The target is the ribonuclease P protein component from Chthonomonas.

Target sequence: MLPRPLRLRARKDFQAVYREGRSLVNRDVVLYLRKRNGDDASNPSHPRIGFVVSKKVGKAVIRNRLRRRLREAVRLQVKRLKQEPYDLVFVARSSLLKRAWPDVLTAVSAVLQQAGILDEAGGENSSSGGEGAGG

Starting minibinder sequence: NLIEEFQKGDIIVRIYPADEGGKIVRFELYDLKSGRTKIAEAPASEMDDAAFELHLDFIDELFEAEEQ

Here is the predicted structure of the unmutated complex.
Amino acid sequence: MLPRPLRLRARKDFQAVYREGRSLVNRDVVLYLRKRNGDDASNPSHPRIGFVVSKKVGKAVIRNRLRRRLREAVRLQVKRLKQEPYDLVFVARSSLLKRAWPDVLTAVSAVLQQAGILDEAGGENSSSGGEGAGG
Amino acid sequence: NLIEEFQKGDIIVRIYPADEGGKIVRFELYDLKSGRTKIAEAPASEMDDAAFELHLDFIDELFEAEEQ
């Protein structure tokens, strides 16, 4: 479950992501993303994430199950997201319903990597060659 | 009389008036990769939601066409 500050909920914000942002598509997932304009310095810069499953996928029970699977796959990546003001909308395509869990994780990870919004592991060495390894 | 044009990935979305009263709009979606198109109408009051749903429908159609 995503923390409340990370949820994208307002209809106008979903529309802004679609209209003004980019899209990345693979067989199982569509990702729409938009960097928010930062005129409001009082708001912290962090991602906000929304999830969509269209009615054509099936009945509400099936859509809710698929939404939960997609959300959990994204939740596992949340610590790796850049702390920048991105709005993200993940759309589960109907093919995702048939995927085994590892493939769901792969589809989400691939689209996030293509978007370029994952943090790299930290670890910059500020000195050249002088640091002992050994303990 | 183009109302709006924007691009999502390789898909260009164009929106036109479809009636004289401005109550209906026509979407024309064009895929730059394949040259395929999709045309649909929707009420102008539902234009934003229709644009989003038509884009998703077109993505599905493009994937199905590639499999043939």

All structures and effects on binding described here come from computation rather than measurement.

## Design 1: positions 4 and 48

The binder's replacements are E to K at position 4, in its first strand, and D to S at position 48, in its helix. The starting sequence, which is the first parent, cannot be placed reliably on the target, so neither residue has known contacts.

The design ranks lower and is set aside. Its placement is also uncertain, leaving no structural explanation.

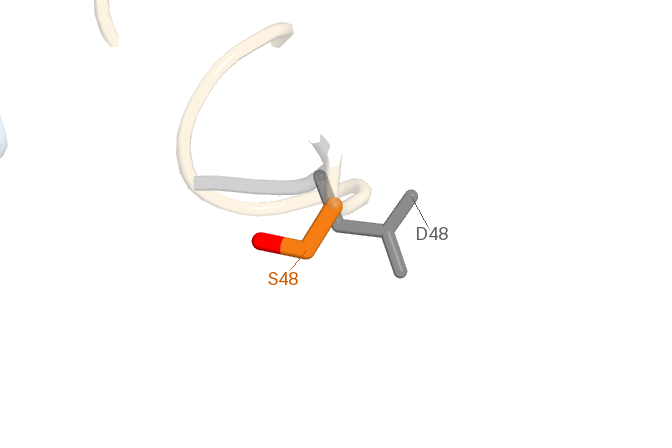
D to S at position 48, with the old binder overlaid on the new pose and no target residue near enough to draw; close-ups show old side chains in gray, new ones in orange and target residues in blue. In every panel, a dashed line is a polar contact in that particular model; the text goes by what most predictions agree on, which may be fewer bonds.

## Design 2: positions 59 and 63

Two helix residues without assignable contacts change: I to L at position 59 and F to N at position 63.

The design scores about level with the parent sequence, which is kept. With neither complex well defined, the tie says little about what these positions need.

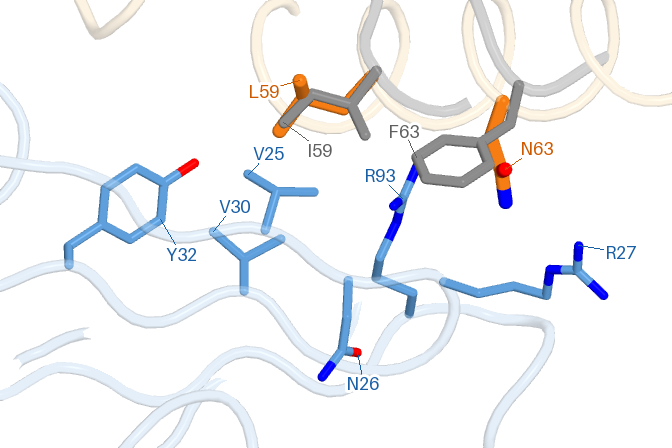
I to L at position 59 and F to N at position 63, near target V25, N26, R27, V30, Y32 and R93.

## Design 3: positions 47 and 53

The helix receives M to Q at position 47 and E to P at position 53. What the old residues touch is unknown.

This design underperforms in silico and is dropped. No dependable binding mode emerges. Proline lacks the backbone NH that helical hydrogen bonding uses and may disturb the fold, although its effect is not isolated.

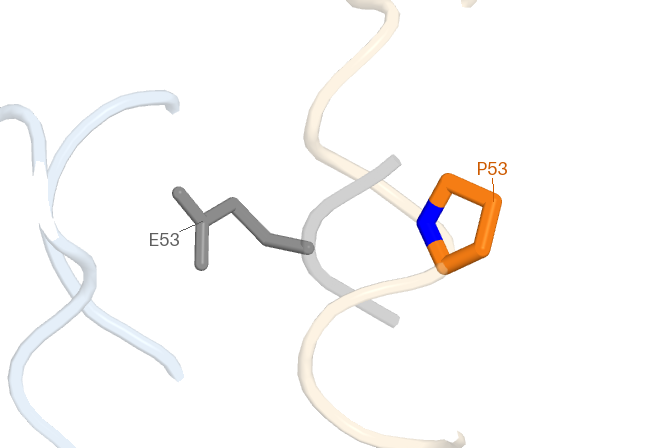
E to P at position 53, with the old binder overlaid on the new pose and no target residue within drawing range.

## Design 4: positions 53 and 67

The replacements are E to Q at position 53 and E to F at position 67, both removing helix charges that have no established partners.

Predicted affinity is essentially unchanged, and the parent sequence stays. The binder's position on the target remains unresolved.

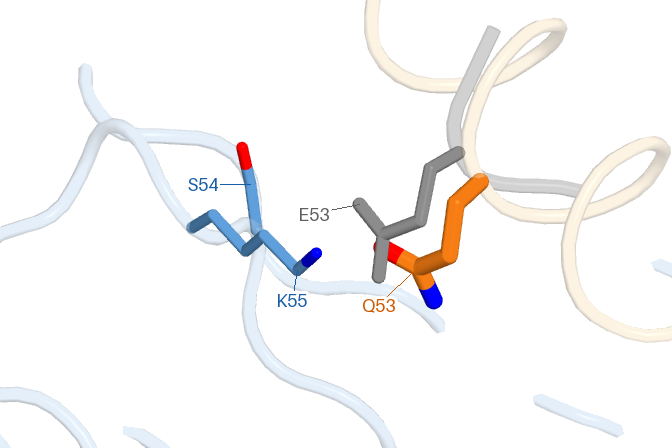
E to Q at position 53, beside target S54 and K55.

## Design 5: positions 6 and 67

This design combines F to Y at position 6, in the first strand, with E to D at position 67, near the helix end. Neither old residue has defined contacts.

It ranks far higher and becomes the parent sequence. The complex is now well defined: binder Y6 lies against target Y18 and R19 and hydrogen-bonds to Y18, while binder D67 forms a salt bridge with target R27. These contacts may help settle the binder in place, but the gain cannot be divided between the replacements.

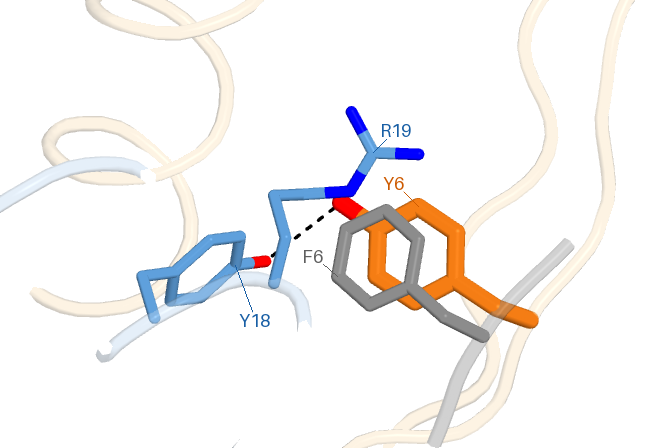
F to Y at position 6, beside target Y18 and R19.

## Design 6: positions 4 and 56

The replacements are E to W at position 4 and L to M at position 56. Binder E4 forms a salt bridge with target R19, and binder L56 rests on the target's sheet at V30, Y32 and V91.

The design scores far below the parent sequence and is discarded. It no longer has a reliable placement. Tryptophan cannot supply the negative charge, and flexible methionine may fit the sheet less snugly than leucine; either could be responsible.

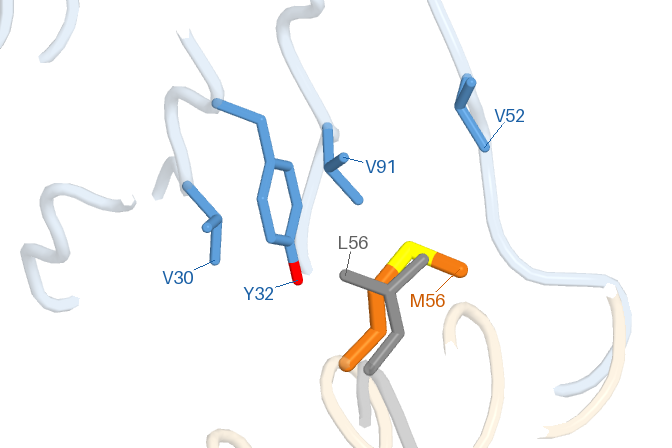
L to M at position 56, near target V30, Y32, V52 and V91.

## Design 7: positions 27 and 48

Here the binder takes F to I at position 27, in its third strand, and D to I at position 48. F27 has no persistent target contact, whereas D48 touches target Q15 and pairs with the charge of R19.

Predicted affinity increases, and both replacements are carried forward. I27 also stays clear of the target. I48 gives up the salt bridge but contacts target Q15, Y18 and R19, while binder K8 trades a contact with S23 for one with R19. The nonpolar parts of these target side chains plausibly suit isoleucine, though I27 could contribute through the binder's fold.

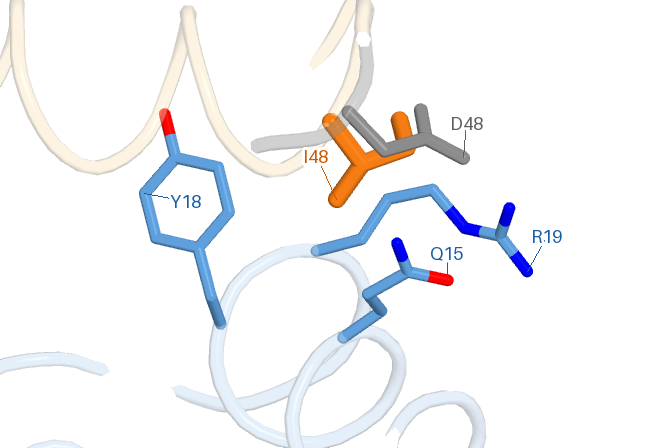
D to I at position 48, with target Q15, Y18 and R19.

## Design 8: positions 55 and 61

The helix replacements are H to Y at position 55 and E to I at position 61. H55 contacts target Y18 and Y32 and hydrogen-bonds to the latter; E61 has no lasting partner on the target.

By the score, the design is greatly inferior, so the parent sequence stands. Binder Y55 still touches Y32 but hydrogen-bonds to target S23 instead, and I61 makes no regular contact. Binder Y6, K8 and Y55 are all without their positions' former contacts to target Y18, suggesting that the larger ring disrupts the fit around it.

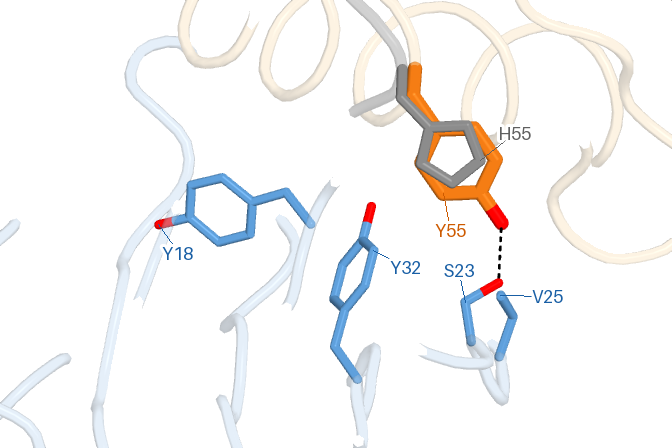
H to Y at position 55, among target Y18, S23, V25 and Y32.

## Design 9: positions 51 and 55

This design carries A to Y at position 51 and H to K at position 55. Binder A51 sits against target Y18 and hydrogen-bonds to it through the backbone, while H55 engages both Y18 and Y32.

Predicted affinity decreases sharply, and neither replacement is kept. The binding mode becomes uncertain. Tyrosine may be too bulky for the space alanine occupies, and lysine lacks histidine's compact ring while adding positive charge near a basic surface.

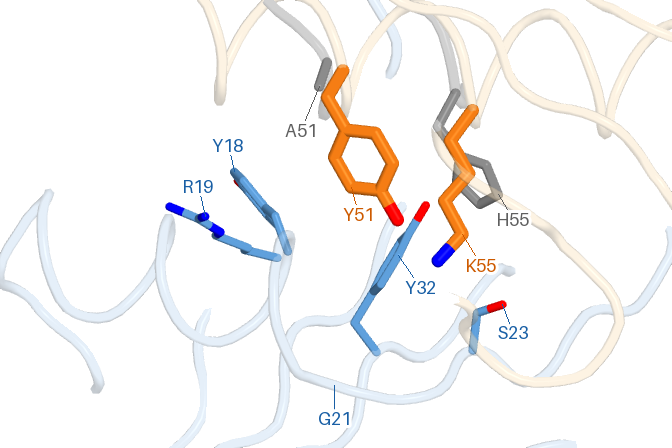
A to Y at position 51 and H to K at position 55, near target Y18, R19, G21, S23 and Y32.

## Design 10: positions 49 and 59

The replacements are D to N at position 49 and I to Q at position 59. Binder D49 makes a salt bridge with target R11 and a hydrogen bond to Q15. Binder I59 covers target V25 and V30.

The design ranks much lower and is not retained. It cannot be positioned with confidence. Losing the charge opposite R11, placing a polar amide over the valines, or both could account for this.

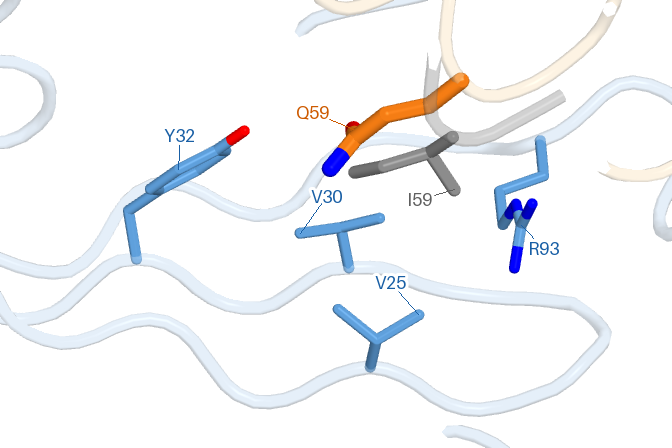
I to Q at position 59, near target V25, V30, Y32 and R93.

## Design 11: positions 6 and 48

Starting residues return through Y to F at position 6 and I to D at position 48. Y6 and I48 both contact target Y18 and R19; Y6 also hydrogen-bonds to Y18, and I48 reaches Q15.

The design underperforms in silico by a wide margin, leaving the parent sequence in place. The defined pose disappears. Because D48 is compatible with a defined pose in design 5, suspicion falls on F6 or on the combination.

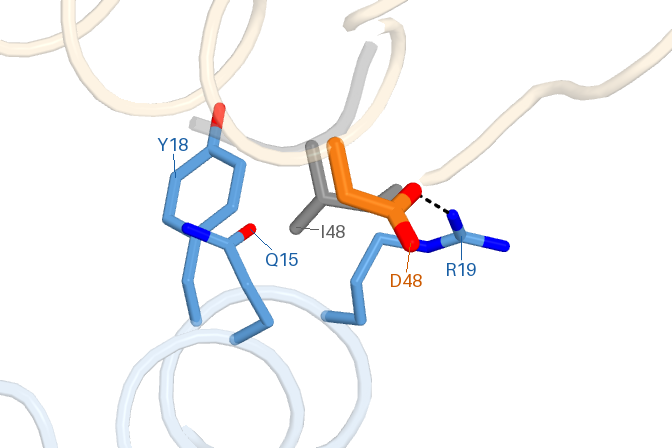
I to D at position 48, near target Q15, Y18 and R19.

## Design 12: position 6

The sole replacement is Y to M at position 6. The tyrosine lies against target Y18 and R19 and hydrogen-bonds to Y18.

This design scores above the parent sequence and takes its place. Binder M6 touches the same target residues without the hydrogen bond, which is therefore dispensable. Binder K8 loses contact with target R19, and I48 with Y18. Methionine may adapt to this surface better than a rigid ring, but the contacts alone do not explain the gain.

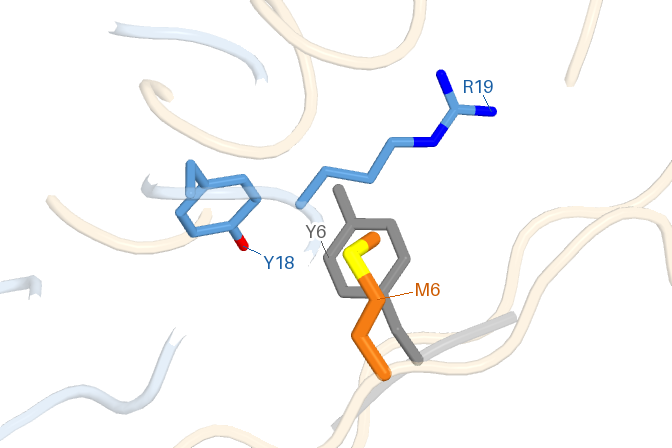
Y to M at position 6, beside target Y18 and R19.

## Design 13: positions 56 and 67

Tyrosine enters twice, as L to Y at position 56 and D to Y at position 67. Binder L56 contacts target V30, Y32 and V91, and D67 pairs with target R27.

A large decrease in predicted affinity follows, and the design is dropped. Y56 keeps V91 but exchanges V30 and Y32 for target V52 and S54, while Y67 has no stable partner. Binder F52 gains target V89 and binder D57 gains close contact with target K56, but binder E4 loses close contact with R19, and F63 with V25 and N26. The bulkier ring at 56, the lost salt bridge, or both may shift the helix.

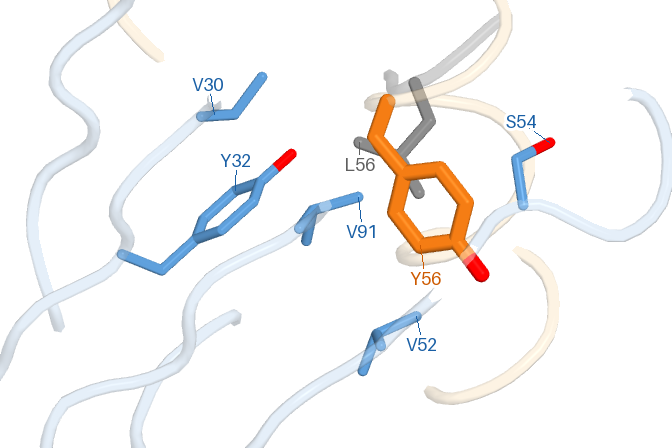
L to Y at position 56, with target V30, Y32, V52, S54 and V91.

## Design 14: positions 52 and 59

The replacements are F to L at position 52 and I to W at position 59. Binder F52 spans target Y18, Y32, V52 and V91, and I59 meets V25, V30 and R93.

The design is markedly inferior by the score and goes no further. L52 reaches only the tyrosines. W59 keeps its valine contacts, adds target Y32 and makes a backbone hydrogen bond with R93. Binder H55 and L56 lose Y32, with H55 hydrogen-bonding to Y18 instead, and binder E53 meets target K55. Leucine probably underfills its site, while tryptophan may crowd its neighbours off Y32.

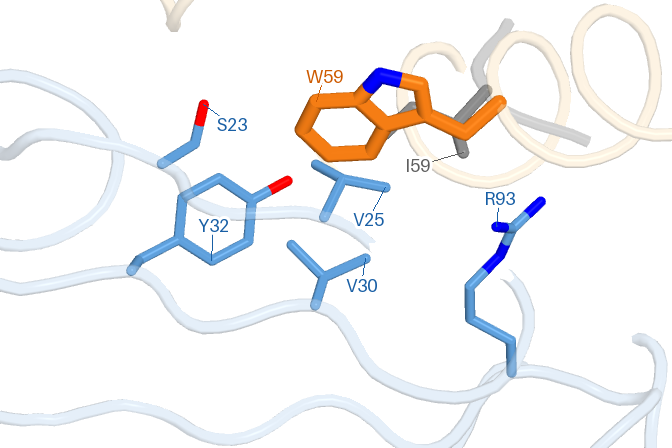
I to W at position 59, with target S23, V25, V30, Y32 and R93.

## Design 15: positions 34 and 48

This design pairs S to T at position 34 with I to N at position 48. Binder S34 is in a loop with no consistent target contact; I48 touches target Q15 and R19.

It ranks far lower, and the parent sequence is retained. T34 remains uninvolved, while N48 keeps both contacts and adds a hydrogen bond to R19. As in design 7, nonpolar contact here seems worth more than polar pairing, though an effect of T34 is not excluded.

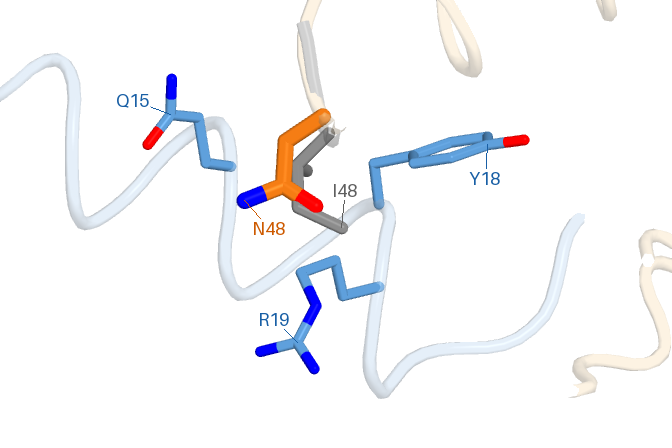
I to N at position 48, with target Q15, Y18 and R19.

## Design 16: positions 7 and 13

The replacements are Q to R at position 7 and V to T at position 13, in the binder's first and second strands. Q7 has no sustained target contact, and V13 only grazes target Y18.

The design outperforms the parent sequence in silico, and both replacements are kept. R7 and T13 engage the target no more than their predecessors, but binder K8 gains contact with target Y32. The effect may be indirect, and neither replacement can be credited alone.

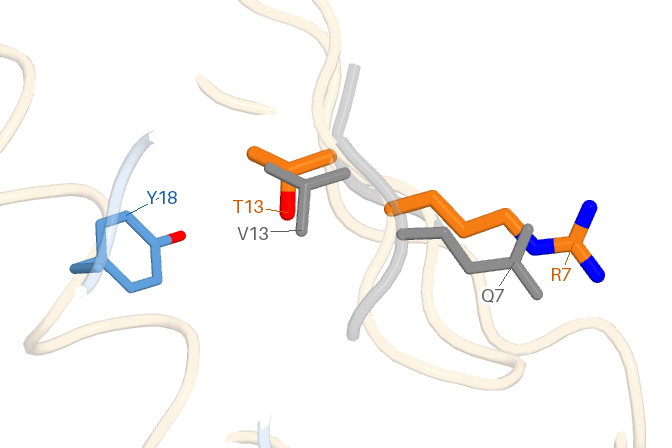
Q to R at position 7 and V to T at position 13, with target Y18.

## What the predictions favor

Design 16 is the best overall, scoring far above the starting sequence with a confidently modelled interface. It differs from the start by M6, R7, T13, I27, I48 and D67.

Final sequence: NLIEEMRKGDIITRIYPADEGGKIVRIELYDLKSGRTKIAEAPASEMIDAAFELHLDFIDELFEAEDQ

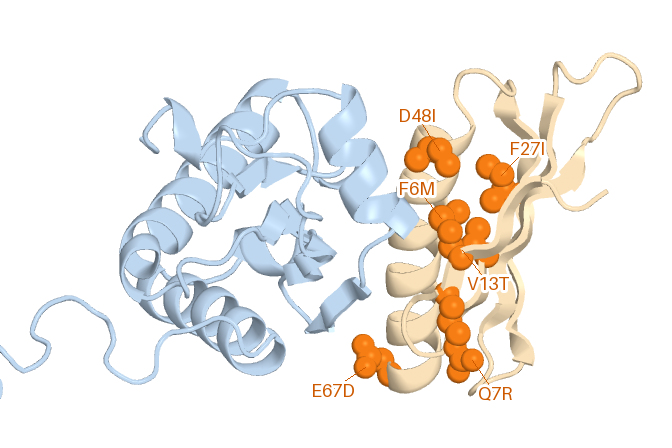
The final complex, with the target in pale blue, the binder in pale orange and side chains that differ from the start as orange spheres.

The predictions favor a helix presenting well-fitted nonpolar side chains to the target's sheet: aromatic F52 and aliphatic L56 and I59 over target V25, V30, Y32, V52 and V91, with binder F63 extending toward N26, R27 and R93. Around target Y18, they favor small A51, the compact hydrogen-bonding ring of H55, and K8, which also hydrogen-bonds to the target backbone at Y18 and G21. Nonpolar M6 and I48 suit the surface beside target R19.

Acidic binder residues meet the surrounding positive charges: E4 with R19, D49 with R11, D57 with K56, D60 with K56 and R93, and D67 with R27. Positions 8, 57 and 60 are never varied, so their roles rest on modelled contacts alone.

Most of the evidence comes from paired replacements, and only methionine over tyrosine at position 6 is tested in isolation. With that limit, the predictions favor avoiding bulkier rings at binder positions 51, 55, 56 and 59, lysine at 55, methionine at 56, a smaller side chain at 52, polar residues at 48 and 59, proline within the helix, and loss of negative charge at 4, 49 and 67.